A nanobody against acylphosphatase from Apocrita

A tryptophan, whose broad indole ring can both pack against other side chains and donate a hydrogen bond, sat in a helix of the target, an acylphosphatase from Apocrita. The binder was a nanobody of 126 residues. All structures and binding effects described here were computed, and none was measured.

Target sequence: MQAVDDPLCREPLISVEFEVFGKVQGVYFPKYVKDICLQLKICGWVKNSKTGTILGKMQGPRALVDQMAQWLTSVGSPGSEIHHCEFTNWETVTKQQYQGFMIRF

Starting nanobody: DVQLVESGGGLVQAGGSLRLSCAASGFTFSTYFEYWGRQAPGKGREWVSGIMVLIGYTAYASSVKGRFTISRDNAKNTLYLQMNNLKPEDTALYYCVKGATSGSSSSRSYFVNQYWGQGTQVTVSS

In silico complex, binder last:
Amino acid sequence: MQAVDDPLCREPLISVEFEVFGKVQGVYFPKYVKDICLQLKICGWVKNSKTGTILGKMQGPRALVDQMAQWLTSVGSPGSEIHHCEFTNWETVTKQQYQGFMIRF
Amino acid sequence: DVQLVESGGGLVQAGGSLRLSCAASGFTFSTYFEYWGRQAPGKGREWVSGIMVLIGYTAYASSVKGRFTISRDNAKNTLYLQMNNLKPEDTALYYCVKGATSGSSSSRSYFVNQYWGQGTQVTVSS
């Protein structure tokens, strides 16, 4: 493989769903997730759930998704208090299946 | 045996500088995000700075941007925090975190495990 100078081009593309628990709504959490994922070229979606959590799905190179997962688990938006974060439905994918990253309602 | 050991803390006057180190040992797996956090007495934990190891992307909390610099020595597997123009409000226990993830397509599961150091105390006097 030549002509690719992005060190992450050899990473598998993965898809994972997440749910963030804590004091995580009303603190612009979905906007921060969208903005960061767009900068990292991770696709997917995020929303405020009806049970007070943040729900979403993200797809991208493994290392970038790992970095976002760490942010979701430990950092979050300013003013948030993260109690824990769950990740489910991990799988490899052959391409990113969403155009960009969107906030759903 | 995975371990993170912070060093470089101490007592410093306002306006001074310190360089924190976080030495990692026993890691036999790749990680791509490492960060510094801090905790002042009677307050919650605050994220300070992180680095995406493979691409060199760095990020900072607004309270430290322009004053602190995160870096890494890949050969020594050591994370650094250069702290300049220190203020009394920077007084805290500083700790490093190295994340690891695991998962497989067969289990369809994904876990973030975090490895934490004990922390190193930074005290900034006026």

Residues were numbered sequentially along each chain, without an antibody numbering scheme. Each design was made from the best one so far, called the template, and compared with it. The first template, the starting nanobody, could not be placed on the target with confidence.

1. F33H, in CDR1, moved predicted binding downward. It exchanged a nonpolar phenyl ring for a smaller, polar imidazole. Neither the template nor this design had a dependable position on the target, so no contact could account for the decline. Phe33 was kept.

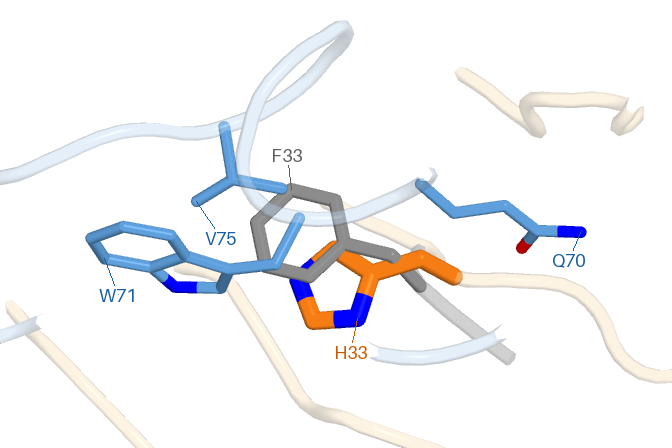
F33H near target Gln70, Trp71 and Val75, with the template laid onto the new pose; in close-ups the old side chain is gray, the new one orange and the target blue. The close-ups each come from a single predicted structure, whose polar contacts are dashed; the discussion ignores those that don't recur across predictions.

2. I55V, in CDR2, was flagged as a possible loss of predicted affinity. Valine kept the branched, nonpolar character of isoleucine but was shorter by one carbon. The binding mode remained unresolved, leaving the cause unknown, and the template retained Ile55.

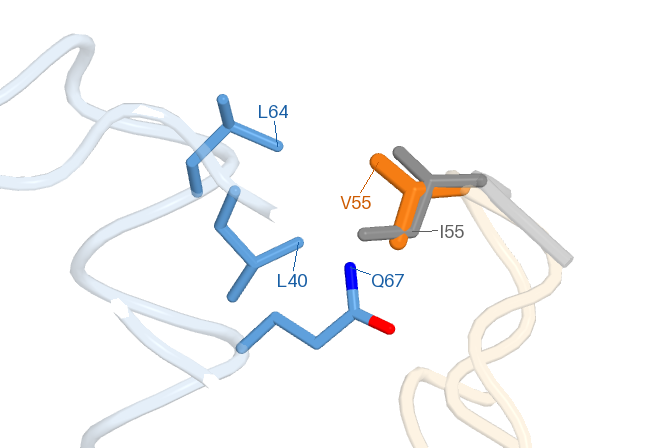
I55V near target Leu40, Leu64 and Gln67, with the template laid onto the new pose.

3. The binder with S104A was predicted to be weaker than the template. This substitution removed a hydroxyl from CDR3, but with no trustworthy complex before or after, the result could not be traced to a lost hydrogen bond. Ser104 stayed.

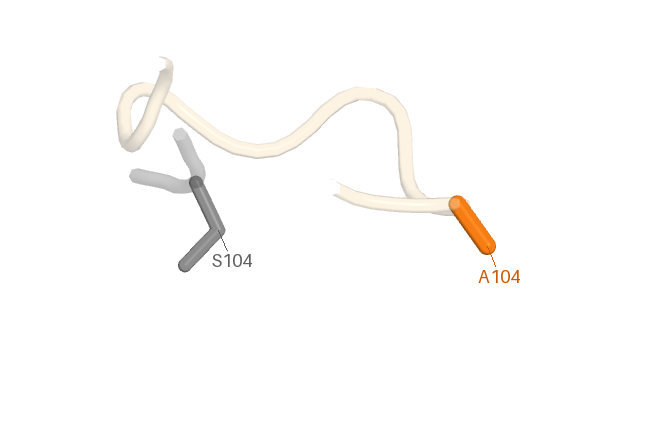
S104A, with the template laid onto the new pose and no target residue near enough to draw.

4. According to the model, T101D decreased binding to the target. It put a negative charge in place of a neutral hydroxyl-bearing side chain in CDR3. The nanobody's placement was still uncertain and offered no explanation, and the substitution was dropped.

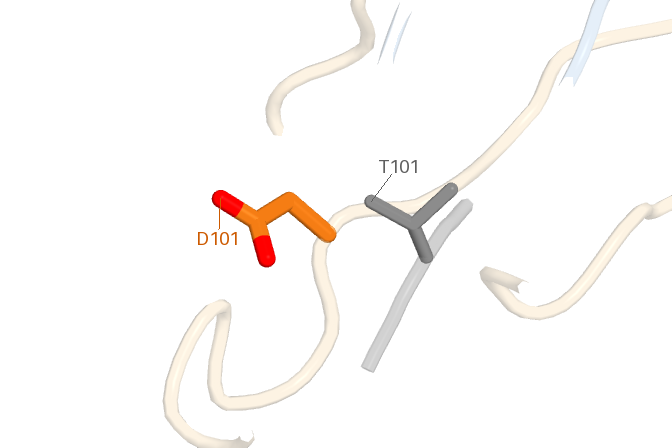
T101D, with the template laid onto the new pose and no target residue within drawing range.

5. Computed binding strength for T101D/Y110V seemed lower than for the template. The same aspartate was now joined by a small branched residue in place of a CDR3 aromatic ring. No reliable interface emerged. Since T101D had already fared poorly alone, the design said little about Val110, and neither substitution was kept.

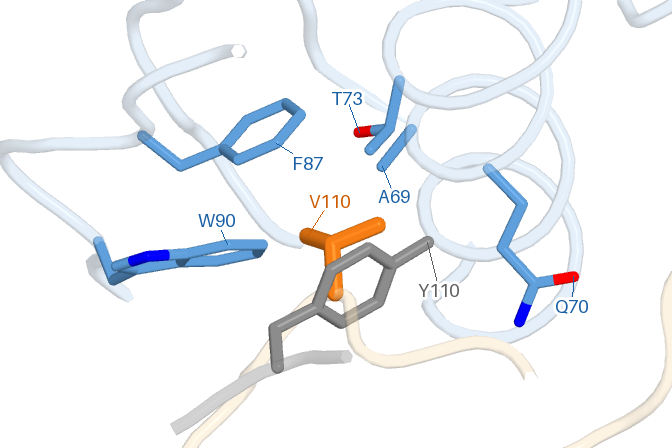
Y110V near target Ala69, Gln70, Thr73, Phe87 and Trp90, with the template laid onto the new pose.

6. With Y110A, predicted binding was likely to be poorer. Cutting the tyrosine back to a methyl group removed both its ring and its hydroxyl, and the pose was again too uncertain to show which mattered. The starting nanobody remained the template.

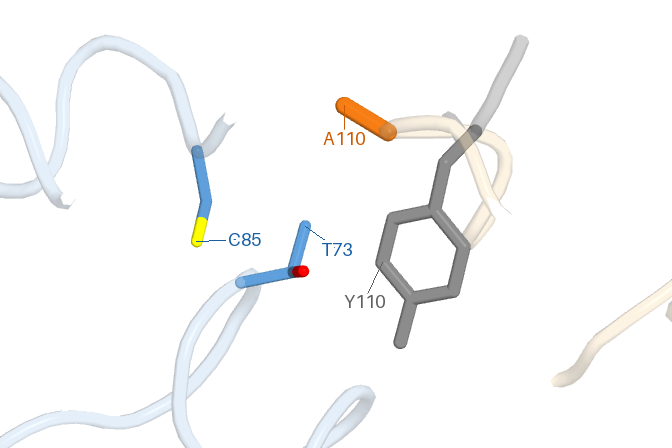
Y110A near target Thr73 and Cys85, with the template laid onto the new pose.

7. Y32S, in CDR1, shifted predicted binding upward. The nanobody now took up a well-defined position, with Ser32 lying against Asp66 and Gln67 on a helix of the target. A small polar residue suited this polar surface, and the bulky tyrosine may have obstructed a close approach, although the earlier pose was too unsure to confirm that. This design became the template.

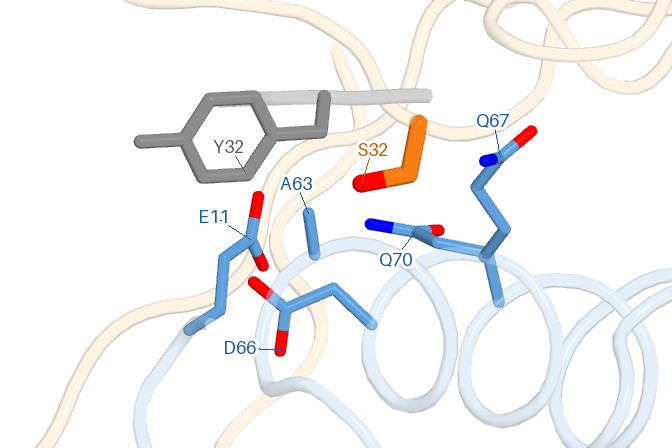
Y32S beside target Ala63, Asp66, Gln67 and Gln70.

8. I55S/G103R raised a flag for a possible drop in modelled affinity. In the template, binder Ile55 rested on target Leu40, while Gly103 in CDR3 only grazed target Arg62. After the substitutions the complex was no longer well defined. Serine may have given up a hydrophobic contact, and the new arginine may have been repelled by the like charge of Arg62, but the two effects could not be separated. The template stood.

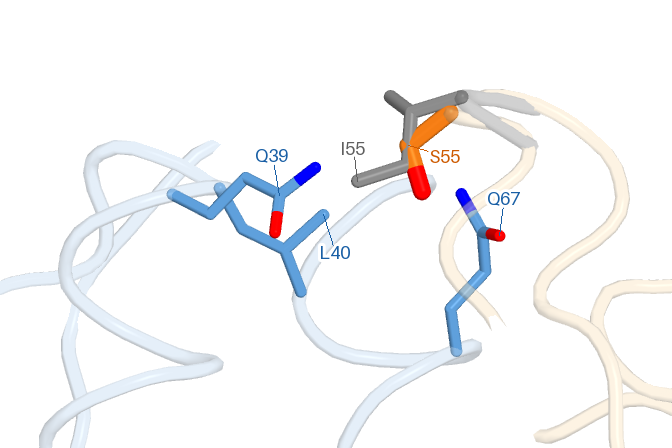
I55S near target Gln39, Leu40 and Gln67, with the variant laid onto the template's pose.

9. The binder with T101Y/Y110F was computed to be far weaker than the template. Binder Thr101 had packed against target Asp66 and hydrogen-bonded to it. Binder Tyr110 had bonded to both the side chain and the backbone of that aspartate, while its ring lay on target Ala69, Phe87 and Trp90. The new design had no credible pose. Phenylalanine lacked the bonding hydroxyl, and a tyrosine at 101 may have been too large for the space, though neither could be blamed alone. Both were discarded.

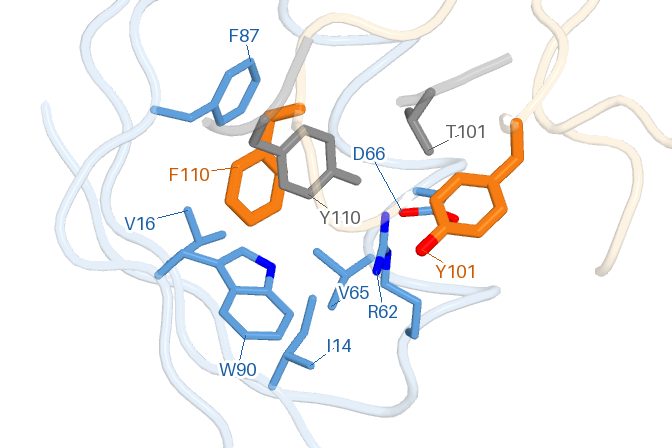
T101Y/Y110F near target Arg62, Asp66, Phe87 and Trp90, with the variant laid onto the template's pose.

10. In the structural model, S32H/Q114H reduced binding. Binder Ser32 had fitted against target Asp66 and Gln67, and Gln114 in CDR3 had hydrogen-bonded to target Ser74. With the two histidines, the placement became unreliable. A ring at 32 may have restored the crowding suspected for tyrosine, but disruption of the Ser74 bond was also plausible. The template was unchanged.

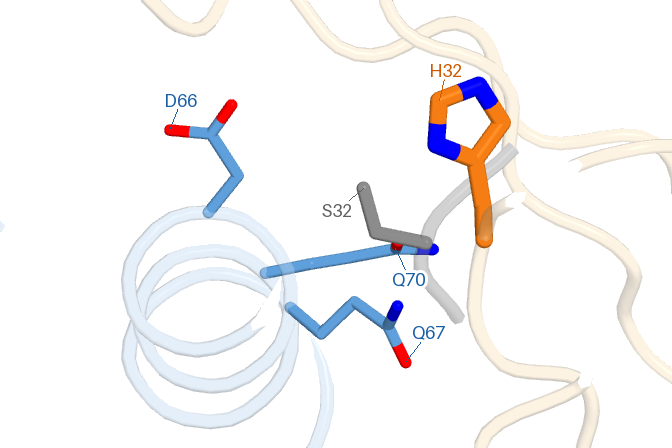
S32H beside target Asp66, Gln67 and Gln70.

11. Predicted binding strength for F29S/S32T appeared much lower than for the template, and the defined pose was lost. Binder Phe29, in CDR1, had made no consistent contact with the target, but a phenylalanine there commonly supports the loop from within. Its removal may have loosened CDR1, or the extra methyl of Thr32 may have fitted badly against target Asp66 and Gln67. The pair was set aside with the cause unresolved.

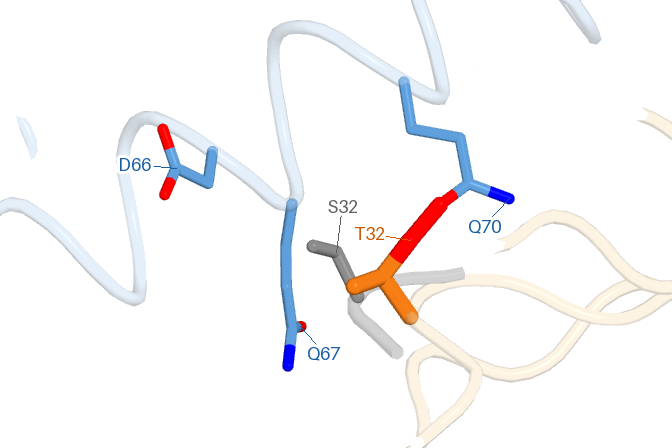
S32T beside target Asp66, Gln67 and Gln70.

12. With Y35Q/Y110L, binding was expected to be far better. In CDR1, Tyr35 had merely packed against target Ser74, whereas Gln35 hydrogen-bonded to it. Binder Leu110 gave up the tyrosine's bonds to target Asp66 and its contact with Ala69, but kept a nonpolar seat on Phe87 and Trp90. Elsewhere, binder Tyr57 gained a hydrogen bond to target Trp71, and the backbone of binder Arg108 paired with that of target Asn89 and Trp90. Binder Ser32 lost its contacts, and the backbone of binder Val53 released target Gln67. The gain probably reflected this resettling of the interface, which could not be assigned to either substitution alone. Both entered the template.

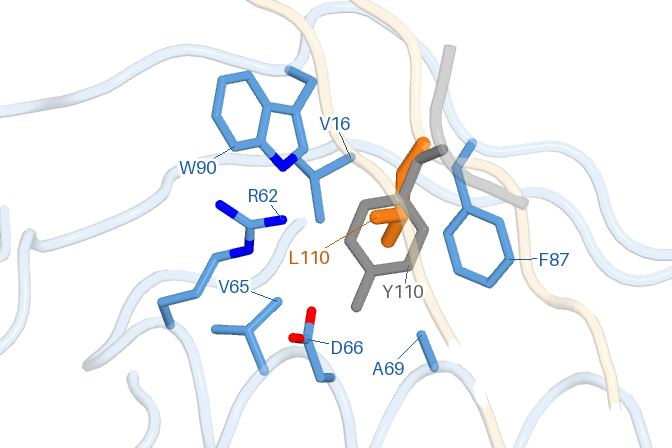
Y110L among target Val16, Asp66, Ala69, Phe87 and Trp90.

13. A59I, in CDR2, sent predicted binding sharply downward. Ala59 had brushed target Val75, and the larger isoleucine made only a glancing contact with target Trp71. Binder Tyr57 lost its hydrogen bond to Trp71, and binder Arg108 no longer packed on target Asn89. In exchange, Tyr57 touched target Gln39 and binder Val53 regained its backbone bond to target Gln67. The added bulk seemed to disturb its neighbours without finding useful packing of its own. Ala59 was retained.

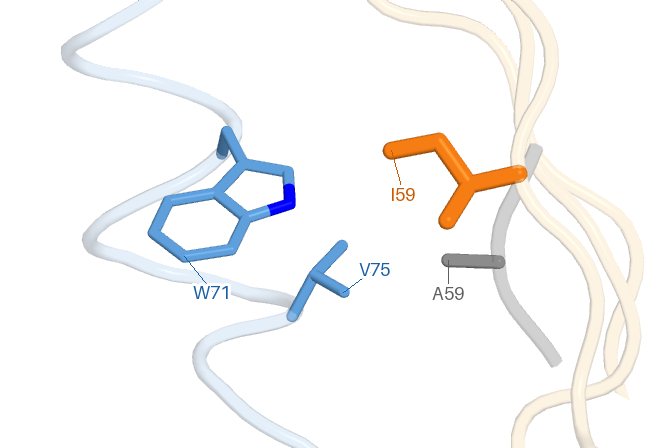
A59I beside target Trp71 and Val75.

14. G103Y was flagged as a possible gain in predicted affinity. Glycine had made only faint contact with target Arg62 and Trp90. The tyrosine packed against both, as well as target Ile14 and Asp66, and hydrogen-bonded to Asp66. A ring tipped with a hydroxyl apparently matched this mixture of nonpolar and charged groups. Nearby, binder Ser104 and Arg108 each gained a hydrogen bond to target Trp90, and binder Leu110 reached target Val16. Tyr103 was carried forward.

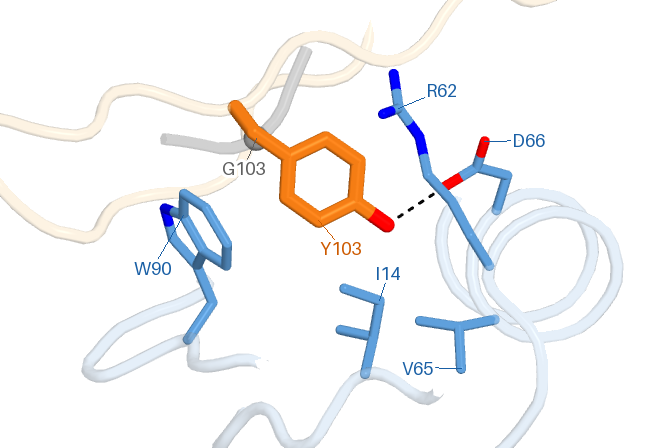
G103Y among target Ile14, Arg62, Val65, Asp66 and Trp90.

15. The binder with T31N was comparable to the template in predicted binding. Threonine and asparagine at this CDR1 position made the same backbone hydrogen bond to target Gln67, which probably explained why the side chain mattered little. Binder Leu110 lost its contact with target Val16 at no evident cost. Thr31 stayed.

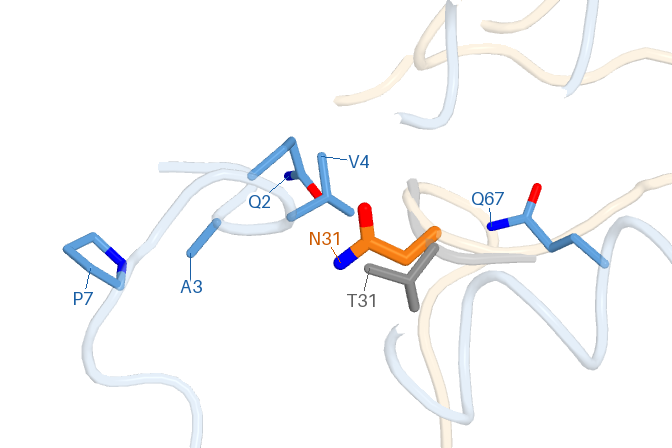
T31N near target Gln2, Ala3, Val4, Pro7 and Gln67.

16. According to the model, Q35Y decreased binding. Restoring the original tyrosine turned the hydrogen bond with target Ser74 back into simple packing. Binder Thr31 and Tyr57 lost their bonds to target Gln67 and Trp71, respectively, and binder Ile55 left target Gln39. A new backbone bond from binder Phe33 to target Gln70, and packing of binder Met52 on Gln67, evidently did not compensate. This reversal showed that Gln35 contributed in its own right, at least in this template, and it was kept.

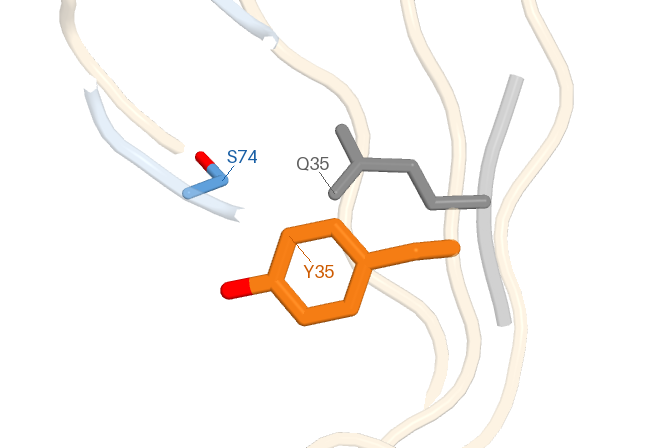
Q35Y beside target Ser74.

The best design overall was the fourteenth, carrying Y32S/Y35Q/G103Y/Y110L. It had a confidently modelled interface and was predicted to bind far better than the starting nanobody.

Final nanobody: DVQLVESGGGLVQAGGSLRLSCAASGFTFSTSFEQWGRQAPGKGREWVSGIMVLIGYTAYASSVKGRFTISRDNAKNTLYLQMNNLKPEDTALYYCVKGATSYSSSSRSLFVNQYWGQGTQVTVSS

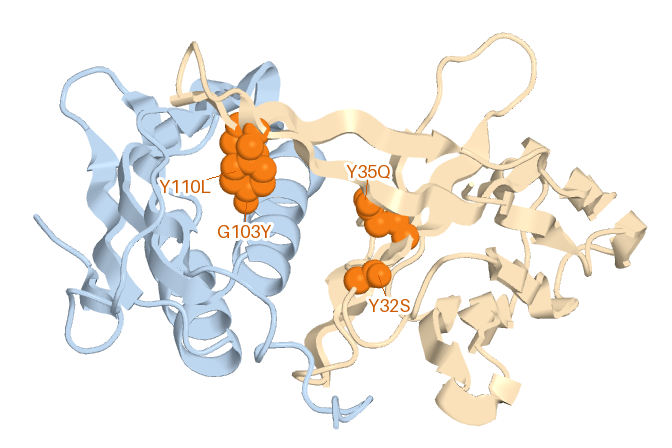
The whole final complex, with the target pale blue, the binder pale orange and side chains that differ from the start shown as orange spheres.

The predictions favored a binder that covered two neighbouring parts of this target. On the helical face, aromatic and aliphatic side chains at binder positions 33, 47, 52, 55 and 57 covered target Ile36, Leu40, Trp71 and Val75. The hydrogen bond from binder Tyr57 to Trp71 came and went with better and poorer predicted binding in the later designs. Polar partners completed this face: binder Gln35 for target Ser74, Thr101 for Gln70, and the backbone of Thr31 for Gln67.

Around target Trp90, the predictions favored tyrosine at binder position 103, which packed against the tryptophan and bonded to target Asp66. The backbones of binder Arg108 and Leu110 paired with target Asn89, Trp90 and Phe87. Leucine at 110 sat well on target Val16 and Phe87, although it was never introduced alone.

The predictions also favored small residues at binder positions 32 and 59, namely serine and alanine. They argued against tyrosine at 32 or 35 and isoleucine at 59 and, on less certain structures, against histidine at 33, aspartate at 101 and shortening the side chain at 55.